Substitutions in a nanobody designed against HypC

The target was the bacterial [NiFe] hydrogenase maturation protein HypC: MCLAIPAKVVTIDRSMAKVDMMGNERVVSIDLVPEVTIGEYVLVHAGFAIGIIDAESAKETEELLLEVAMAYEEE

The starting nanobody was: QVQLVESGGGLVQAGGTLKLSCAASGSTDSILRMAWYRQAPGKQRELVASITNKGKIKYADSVKGRFTISKDNAENTLYLRMNSLKPEDTAVYYCKAVALEGFDFESYWGQGTQVTVSS

Folding the sequences together gives this model.
């Protein structure tokens, strides 16, 4: 199942942003949130930033995702 | 893709110590969390301990104070130091990694290493 994963915007080049996604560098489209700025956090789904969230919410979401990943057993 | 190989299991007397290793190879930079699980005969597999890529650690209640999980990031190796071993710790111990591959989480398991604690 694809989840929305928090990421911090590191650089922006036109409609694309390089983000730090849970310690991993990824390039995502910011077409859906063009107002985002460097240093803000976004939720990423399927290679797209789909929303802007604050840093505290991003940290809480990251922690929850790691807890879910620990409990998840692949069928 | 990530490959995991456990080692360090064996036969030990109650009260003894063992150190398990899990060597990770492949796309190890994408690993977000590693864990030790164990499965005793006739029982469900259970979490023993986990550590995230940011160093957050959790332990099962049954092993707290006796087991220590750690990770050597330079060697990409997960460890489990098991002190004060009891017969009920007898199980196959499995290494698990959860990695971010692209925009999805993927799980990887090792083949397991047997730990047997005799009275």
């Amino acid at each position: 199942m694809c989840l929305a994963i928090p990421a911090k915007v590191v650089t922006i080049d036109r409609s694309m942003a390089k983000v730090d996604m849970m310690g991993n560098e990824r390039v995502v489209s910011i077409d859906l949130v063009p107002e985002v700025t460097i240093g803000e956090y976004v939720l990423v789904h399927a290679g797209f930033a789909i929303g802007i969230i604050d840093a505290e919410s991003a940290k809480e979401t990251e922690e929850l995702l790691l807890e879910v990943a620990m409990a998840y057993e692949e069928e | 893709q990530v490959q995991l190989v456990e080692s360090g299991g064996g036969l030990v007397q109650a009260g003894g110590t063992l150190k398990l290793s899990c060597a990770a190879s492949g796309s190890t930079d994408s690993i977000l969390r590693m864990a030790w699980y164990r499965q005793a005969p006739g029982k469900q597999r259970e979490l023993v301990a986990s550590i995230t890529n940011k160093g957050k650690i959790k332990y099962a209640d049954s092993v707290k104070g006796r087991f220590t999980i750690s990770k050597d990031n330079a060697e990409n190796t997960l460890y489990l130091r098991m002190n004060s071993l009891k017969p009920e710790d007898t199980a196959v111990y499995y290494c698990k990694a959860v990695a971010l591959e692209g925009f999805d989480f993927e799980s990887y398991w090792g083949q397991g290493t047997q730990v047997t604690v005799s009275s």

Residues are numbered sequentially along each chain, not by an antibody scheme. The site on HypC combined a helical stretch (E62 to A71) with a largely hydrophobic patch of strands and loops (L3, I5, M21, M22, V28, V44), bordered by N24 and R26. The nanobody's CDR1 and CDR2 met the helix and M22, while CDR3 reached across the patch. All structures and binding effects here were computed, not measured, and may be mistaken.

Each mutant was made from, and compared with, the working design, initially the starting nanobody. Substituted positions always belong to the nanobody.

Mutant 1. The first substitution was F to L at position 105, in CDR3, where the ring lay against target L3, I5, M22 and L65. It was predicted to be neutral and was not kept. Leucine reached only I5 and L65, while nanobody K96 gained contacts with target A69 and M70. A smaller hydrophobic group apparently sufficed.

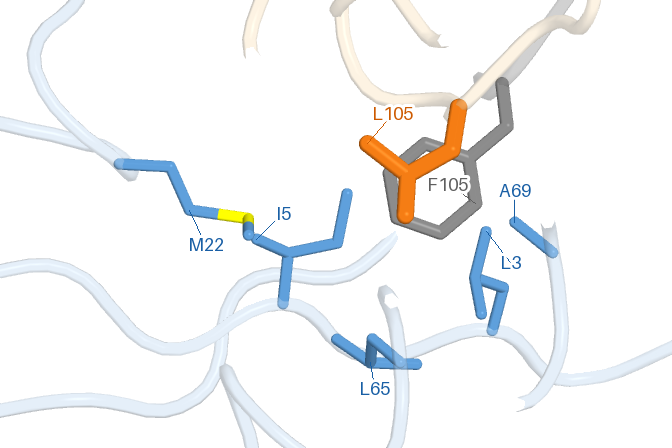
F to L at position 105 near target L3, I5, M22, L65 and A69, with the old side chain gray, the new one orange and target residues blue. These views use one predicted model apiece and draw its polar contacts as dashes; the description keeps to bonds found in a majority of the models.

Mutant 2. In CDR1, L to N at position 32 replaced a side chain that touched target M22 and L66. This was predicted to be deleterious. The mutant could not be placed reliably on the target, perhaps because a polar amide suited these nonpolar neighbors poorly.

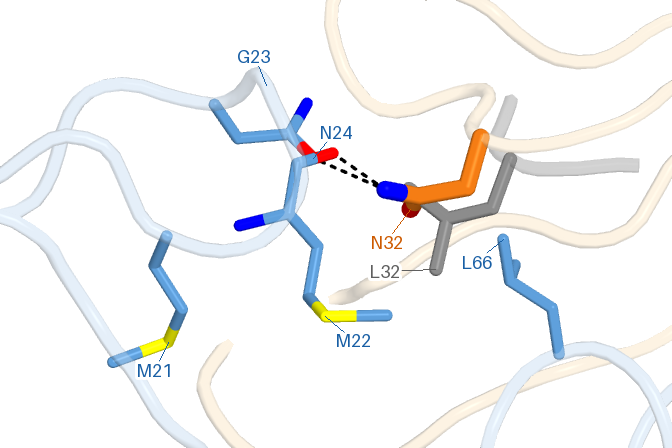
L to N at position 32, with target M21, M22, G23, N24 and L66.

Mutant 3. The CDR3 valine resting against target A69 was changed, V to Q at position 98. The substitution was predicted to be beneficial and entered the working design. Glutamine contacted target M70 and hydrogen-bonded to its backbone, a plausible source of the gain. Nearby, nanobody L32 and R33 lost interactions with target L66 but gained contact with M70 and A71, respectively, and nanobody K56 met target E67.

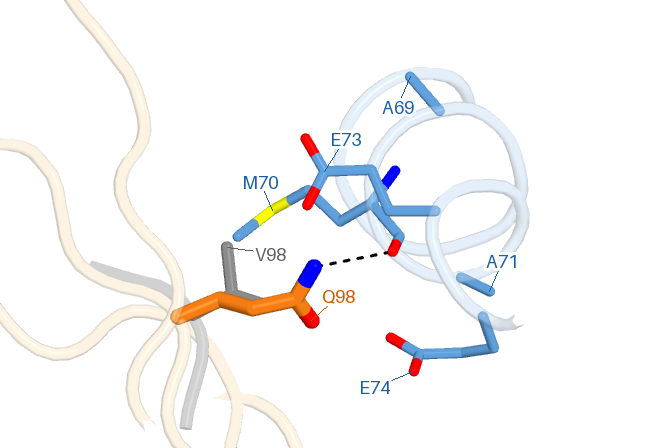
V to Q at position 98, with target A69, M70, A71, E73 and E74.

Mutant 4. Two substitutions came together: R to G at position 33, in CDR1, and K to Y at position 54, in CDR2. The arginine had touched target M70 and A71, and the lysine had formed a salt bridge with target E62. Predicted to be beneficial, the pair joined the working design. Y54 hydrogen-bonded to E62 and laid its ring against target M22, E63 and L66, while G33 only grazed M70. Nanobody L32 returned from M70 to L66, and the M70 backbone now bonded to nanobody Y37 and K96 instead of Q98. Tyrosine may have added burial and glycine may have made room for the helix, but their contributions could not be separated.

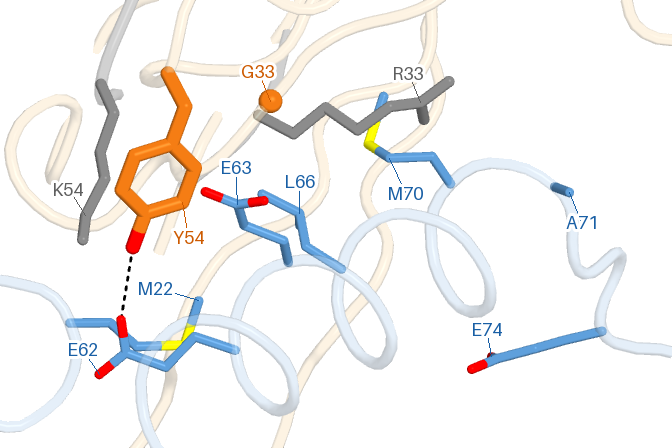
R to G at position 33 and K to Y at position 54, with target M22, E62, E63, L66, M70, A71 and E74.

Mutant 5. L to N at position 32 was tried in this new background, where leucine again touched target M22 and L66. The effect was predicted to be deleterious. Asparagine still reached L66 and hydrogen-bonded to the M22 backbone, but nanobody F105 lost target I5. The new bond probably did not repay the loss of hydrophobic burial.

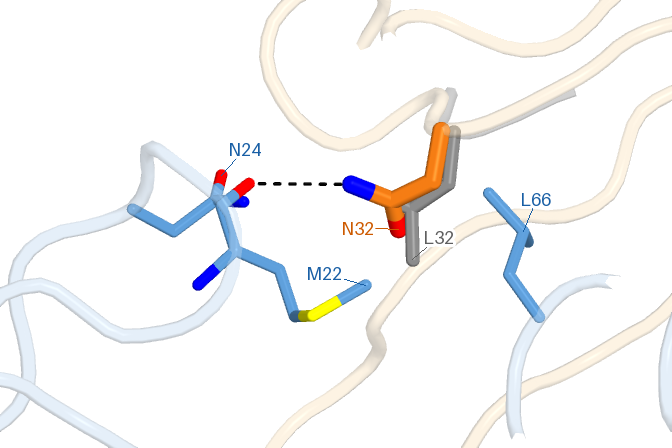
L to N at position 32, with target M22, N24 and L66.

Mutant 6. G to T at position 33 added a branched side chain where glycine had only brushed target M70. It was predicted to be strongly deleterious, and no dependable binding arrangement emerged. With the helix in its current position, there may have been too little room.

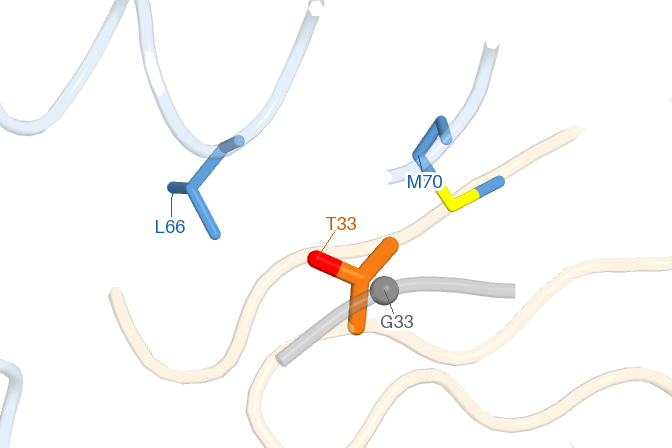
G to T at position 33, with target L66 and M70.

Mutant 7. In CDR3, L to M at position 100 was combined with F to I at position 103. The leucine had touched target M21, N24 and R26, and its backbone had hydrogen-bonded to R26. The phenylalanine had contacted target M21, R26, V28, V44 and G47. Together the changes were predicted to be strongly deleterious, leaving the structure of the complex uncertain. Both new residues were hydrophobic, so shape probably mattered, though neither could be blamed individually.

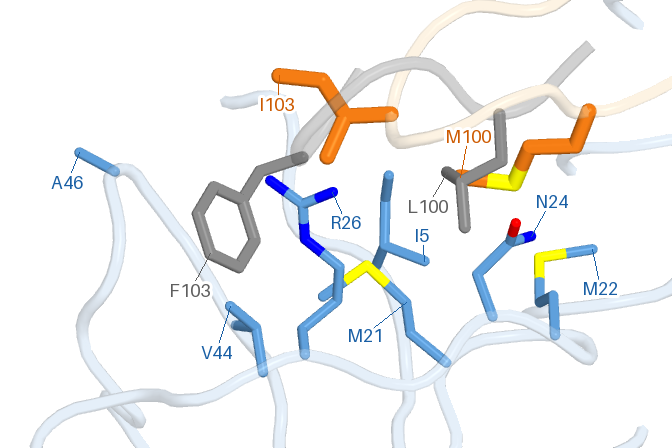
L to M at position 100 and F to I at position 103, with target I5, M21, M22, N24, R26, V44 and A46.

Mutant 8. D to F at position 29 altered a CDR1 residue in marginal contact with target N24. This was predicted to be neutral, and the working design stood. Phenylalanine was equally peripheral, apparently finding nothing to bury itself against. The backbone bond from nanobody L100 to target R26 disappeared without evident cost.

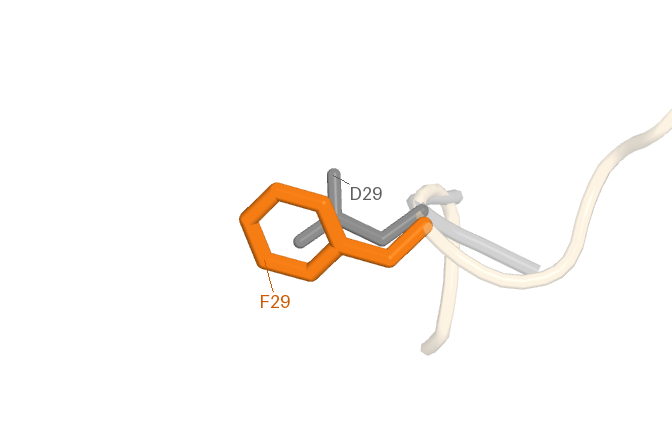
D to F at position 29, with no target residue close enough to be drawn.

Mutant 9. F to Y at position 103 accompanied F to L at position 105. The first ring had touched target M21, R26, V28, V44 and G47, and the second target L3, I5, M22, L65 and A69. The combination was predicted to be neutral and was set aside. Y103 lost V44 but hydrogen-bonded to the backbone of target V27, L105 retained only I5 and L65, and nanobody Y54 lost M22. Keeping an aromatic ring at 103 and a hydrophobic group at 105 seemed to be enough.

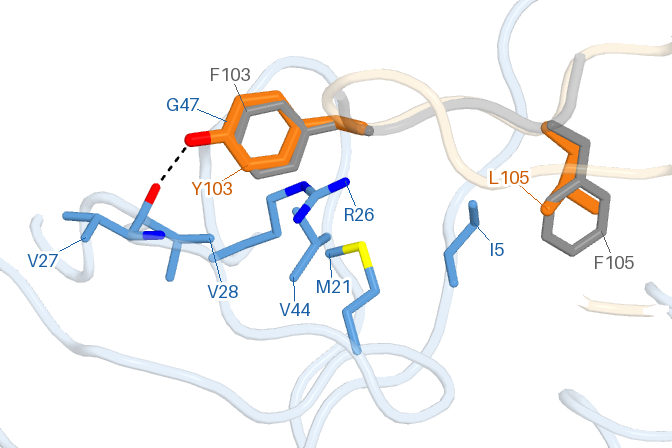
F to Y at position 103 and F to L at position 105, with target I5, M21, R26, V27, V28, V44 and G47.

Mutant 10. L to V at position 100 shortened the side chain lying against target M21, N24 and R26. The prediction was deleterious. Valine scarcely reached those residues, and the backbone bond to R26 was absent, suggesting that leucine's length was needed to fill the site.

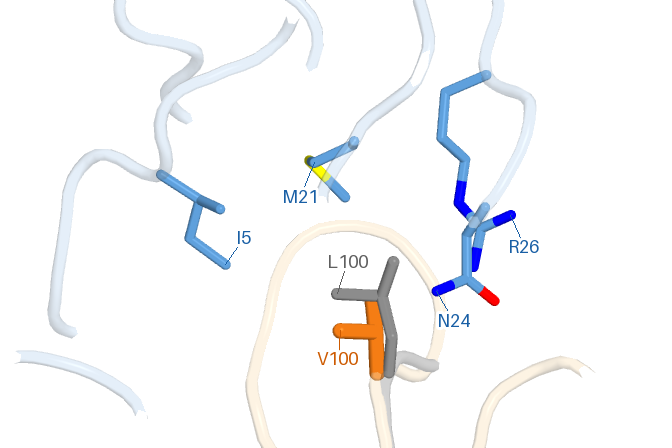
L to V at position 100, with target I5, M21, N24 and R26.

Mutant 11. The next substitution was D to I at position 104, in CDR3, where aspartate touched target C2 and hydrogen-bonded to the L3 backbone. It was predicted to be strongly deleterious. Isoleucine made no lasting contact, nanobody L100 lost target N24, and nanobody F105 lost target L65. The aspartate had probably tethered the loop to the target's N-terminus through a bond that a hydrocarbon side chain could not make.

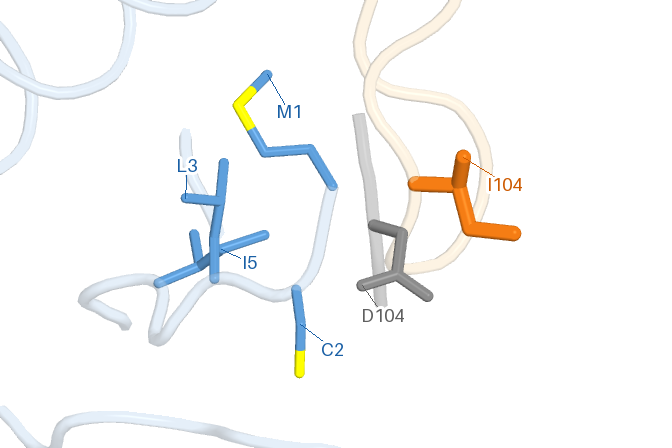
D to I at position 104, with target M1, C2, L3 and I5.

Mutant 12. F to Q at position 103 exchanged the ring among target M21, R26, V28, V44 and G47 for an amide. A strongly deleterious effect was predicted. Glutamine touched target I5, M21 and V44 and hydrogen-bonded to the V44 backbone. Nanobody L100 shifted from target N24 to M22 and lost its bond to R26, and nanobody F105 lost I5. A flexible polar chain was probably a poor replacement for a broad ring in this hydrophobic patch.

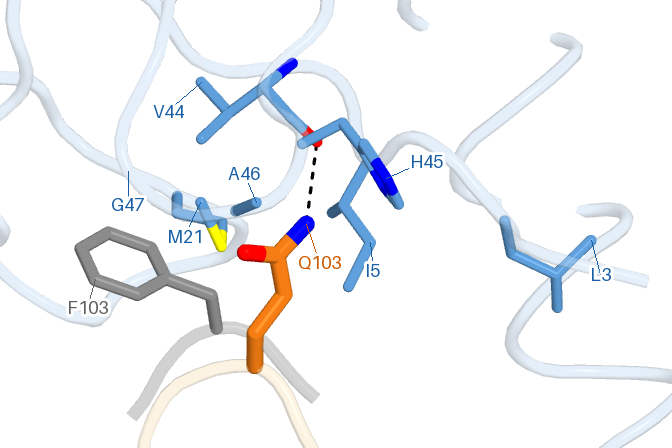
F to Q at position 103, with target L3, I5, M21, V44, H45, A46 and G47.

Mutant 13. G to L at position 33 put a hydrophobic side chain where glycine had skimmed target M70. This was predicted to be strongly deleterious, and the modelled complex was unreliable. Leucine ordinarily suits a methionine neighbor, so crowding was a likelier cause than chemistry.

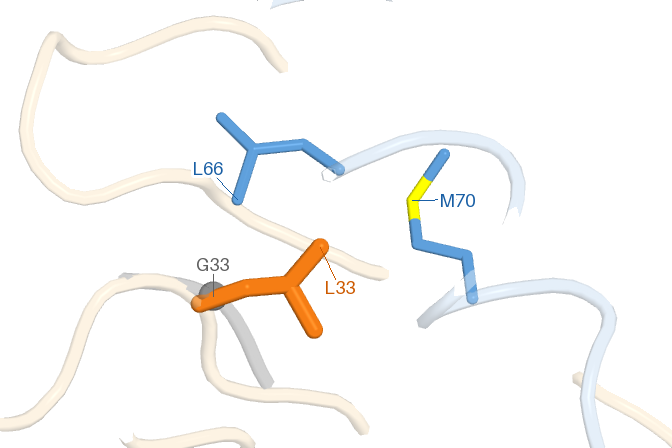
G to L at position 33, with target L66 and M70.

Mutant 14. G to I at position 102 changed a CDR3 residue whose backbone hydrogen-bonded to target R26. It was predicted to be strongly deleterious. The bond survived, so the contacts offered no explanation. The loop may have needed a backbone conformation that is easy for glycine but strained for isoleucine.

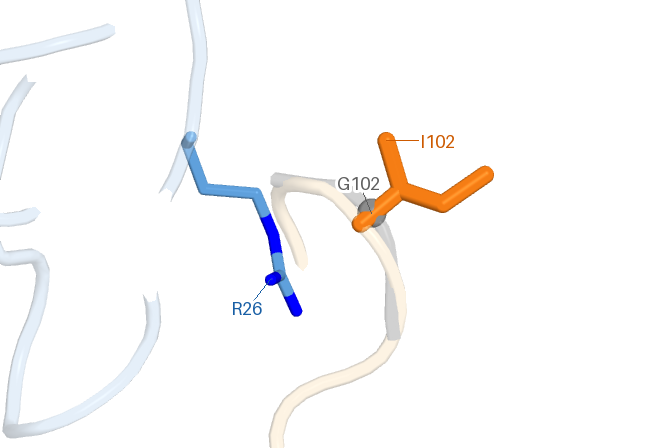
G to I at position 102, with target R26.

Mutant 15. G to W at position 33 was paired with G to W at position 102, replacing the glycine close to target M70 and the one bonded to target R26. The double mutant was predicted to be strongly deleterious and had no well-defined placement. Smaller side chains had already fared poorly at each position, so either tryptophan could have been responsible.

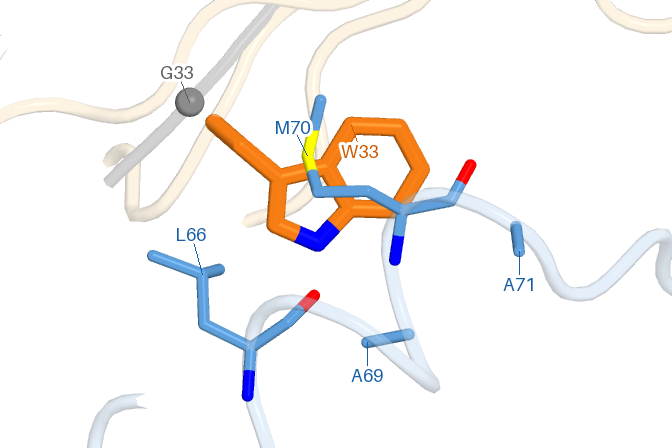
G to W at position 33, with the mutant overlaid on the earlier design's pose near target L66, A69, M70 and A71.

Mutant 16. Q to V at position 98 restored the original residue where glutamine now touched target L66, A69 and M70. The reversal was predicted to be beneficial and became the working design. Valine touched the same residues, so the contacts alone did not explain the gain. Glutamine had, however, lost its hydrogen bond in mutant 4, and without it a nonpolar side chain probably suited this face of the helix better.

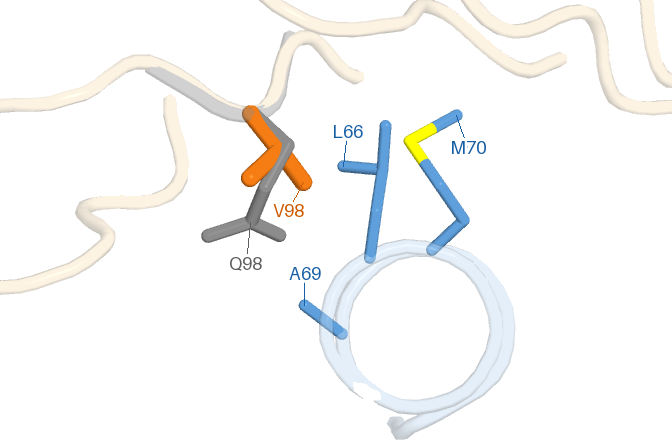
Q to V at position 98, with target L66, A69 and M70.

Mutant 17. G to D at position 33 introduced a charge where glycine lightly touched target M70. The result was predicted to be strongly deleterious. Aspartate contacted M70, as did nanobody A35 and K96. However, nanobody Y37 and K96 lost hydrogen bonds to the backbones of target A71 and A69, respectively, and nanobody T52 lost target L66. The added side chain seemed to have displaced the helix.

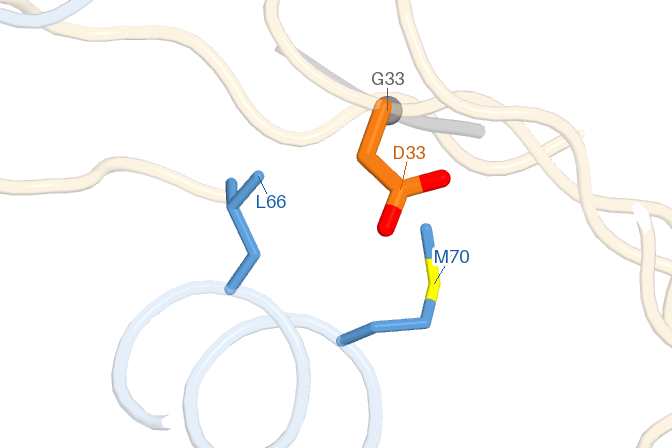
G to D at position 33, with target L66 and M70.

Mutant 18. S to F at position 30, in CDR1, was combined with L to W at position 100. The serine had just reached target N24, while the leucine had lain against target M21, N24 and R26. The pair was predicted to be strongly deleterious. F30 remained peripheral, and W100 touched target I5, M21, M22 and N24 but lost R26. Nanobody V98 lost target L66, and nanobody F105 lost I5. The bulky tryptophan may have disturbed CDR3, although it was not tested alone.

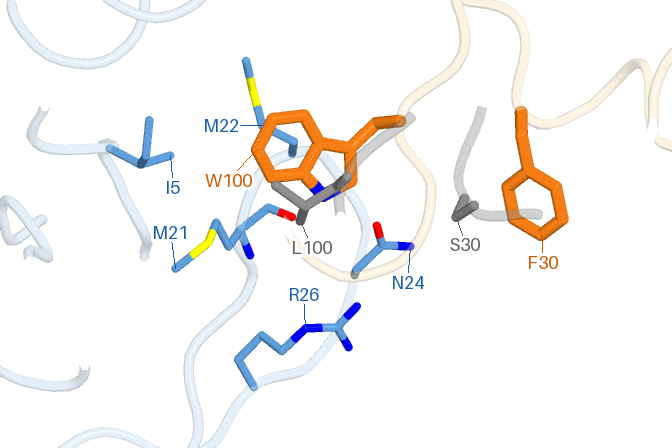
S to F at position 30 and L to W at position 100, with target I5, M21, M22, N24 and R26.

Mutant 19. S to G at position 30 removed the side chain in faint contact with target N24. This was predicted to be neutral and was not adopted. Glycine remained at the edge of the interface, suggesting that the serine had contributed little.

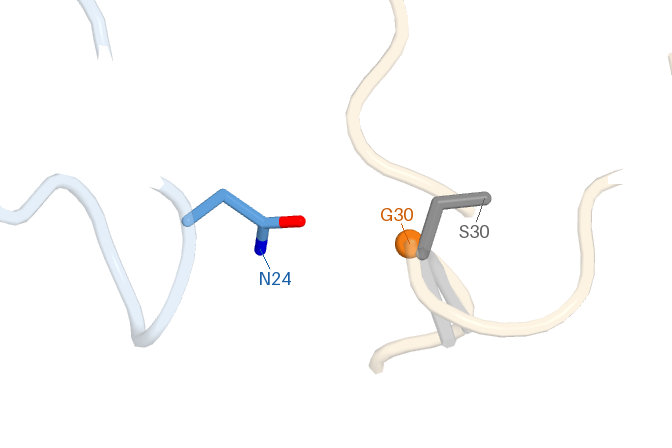
S to G at position 30, with target N24.

The best design overall was mutant 16, which differed from the start only by R to G at position 33 and K to Y at position 54. It was predicted to bind far better than the starting nanobody, with a confidently modelled interface.

Its sequence was: QVQLVESGGGLVQAGGTLKLSCAASGSTDSILGMAWYRQAPGKQRELVASITNYGKIKYADSVKGRFTISKDNAENTLYLRMNSLKPEDTAVYYCKAVALEGFDFESYWGQGTQVTVSS

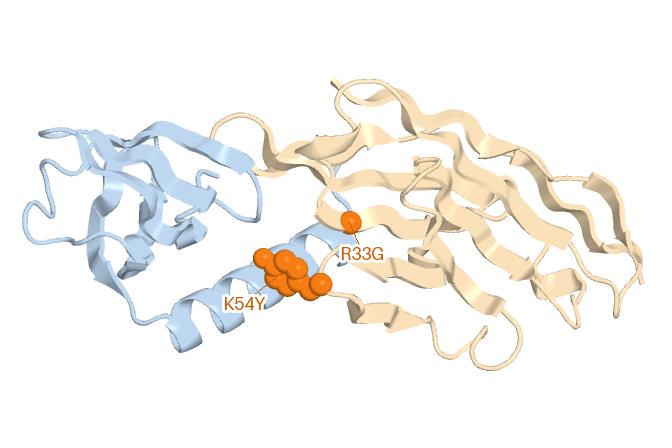
The final complex, with the target pale blue, the nanobody pale orange and the side chains that differ from the start as orange spheres.

On the target's hydrophobic patch, the predictions favored a CDR3 with leucine at 100, an aromatic ring at 103 and phenylalanine or leucine at 105. Glycine was preferred at 102, as was an aspartate at 104 that could bond to the target's L3 backbone. Along the helix, they favored leucine at 32 against target M22 and L66, and glycine at 33 together with tyrosine at 54. In that setting valine was preferred at 98, although glutamine had done better while it made a hydrogen bond. Untested polar contacts completed the modelled interface: nanobody Y37 and K96 bonded to the target backbone from A69 to Y72, nanobody K56 and K58 paired with target E67, and nanobody R45 paired with target E73.

Positions 29 and 30 offered no predicted gain. The changes to avoid were adding a side chain at 33 or 102 in the final design, placing an amide at 32 or 103, shortening the leucine at 100 and making position 104 hydrophobic.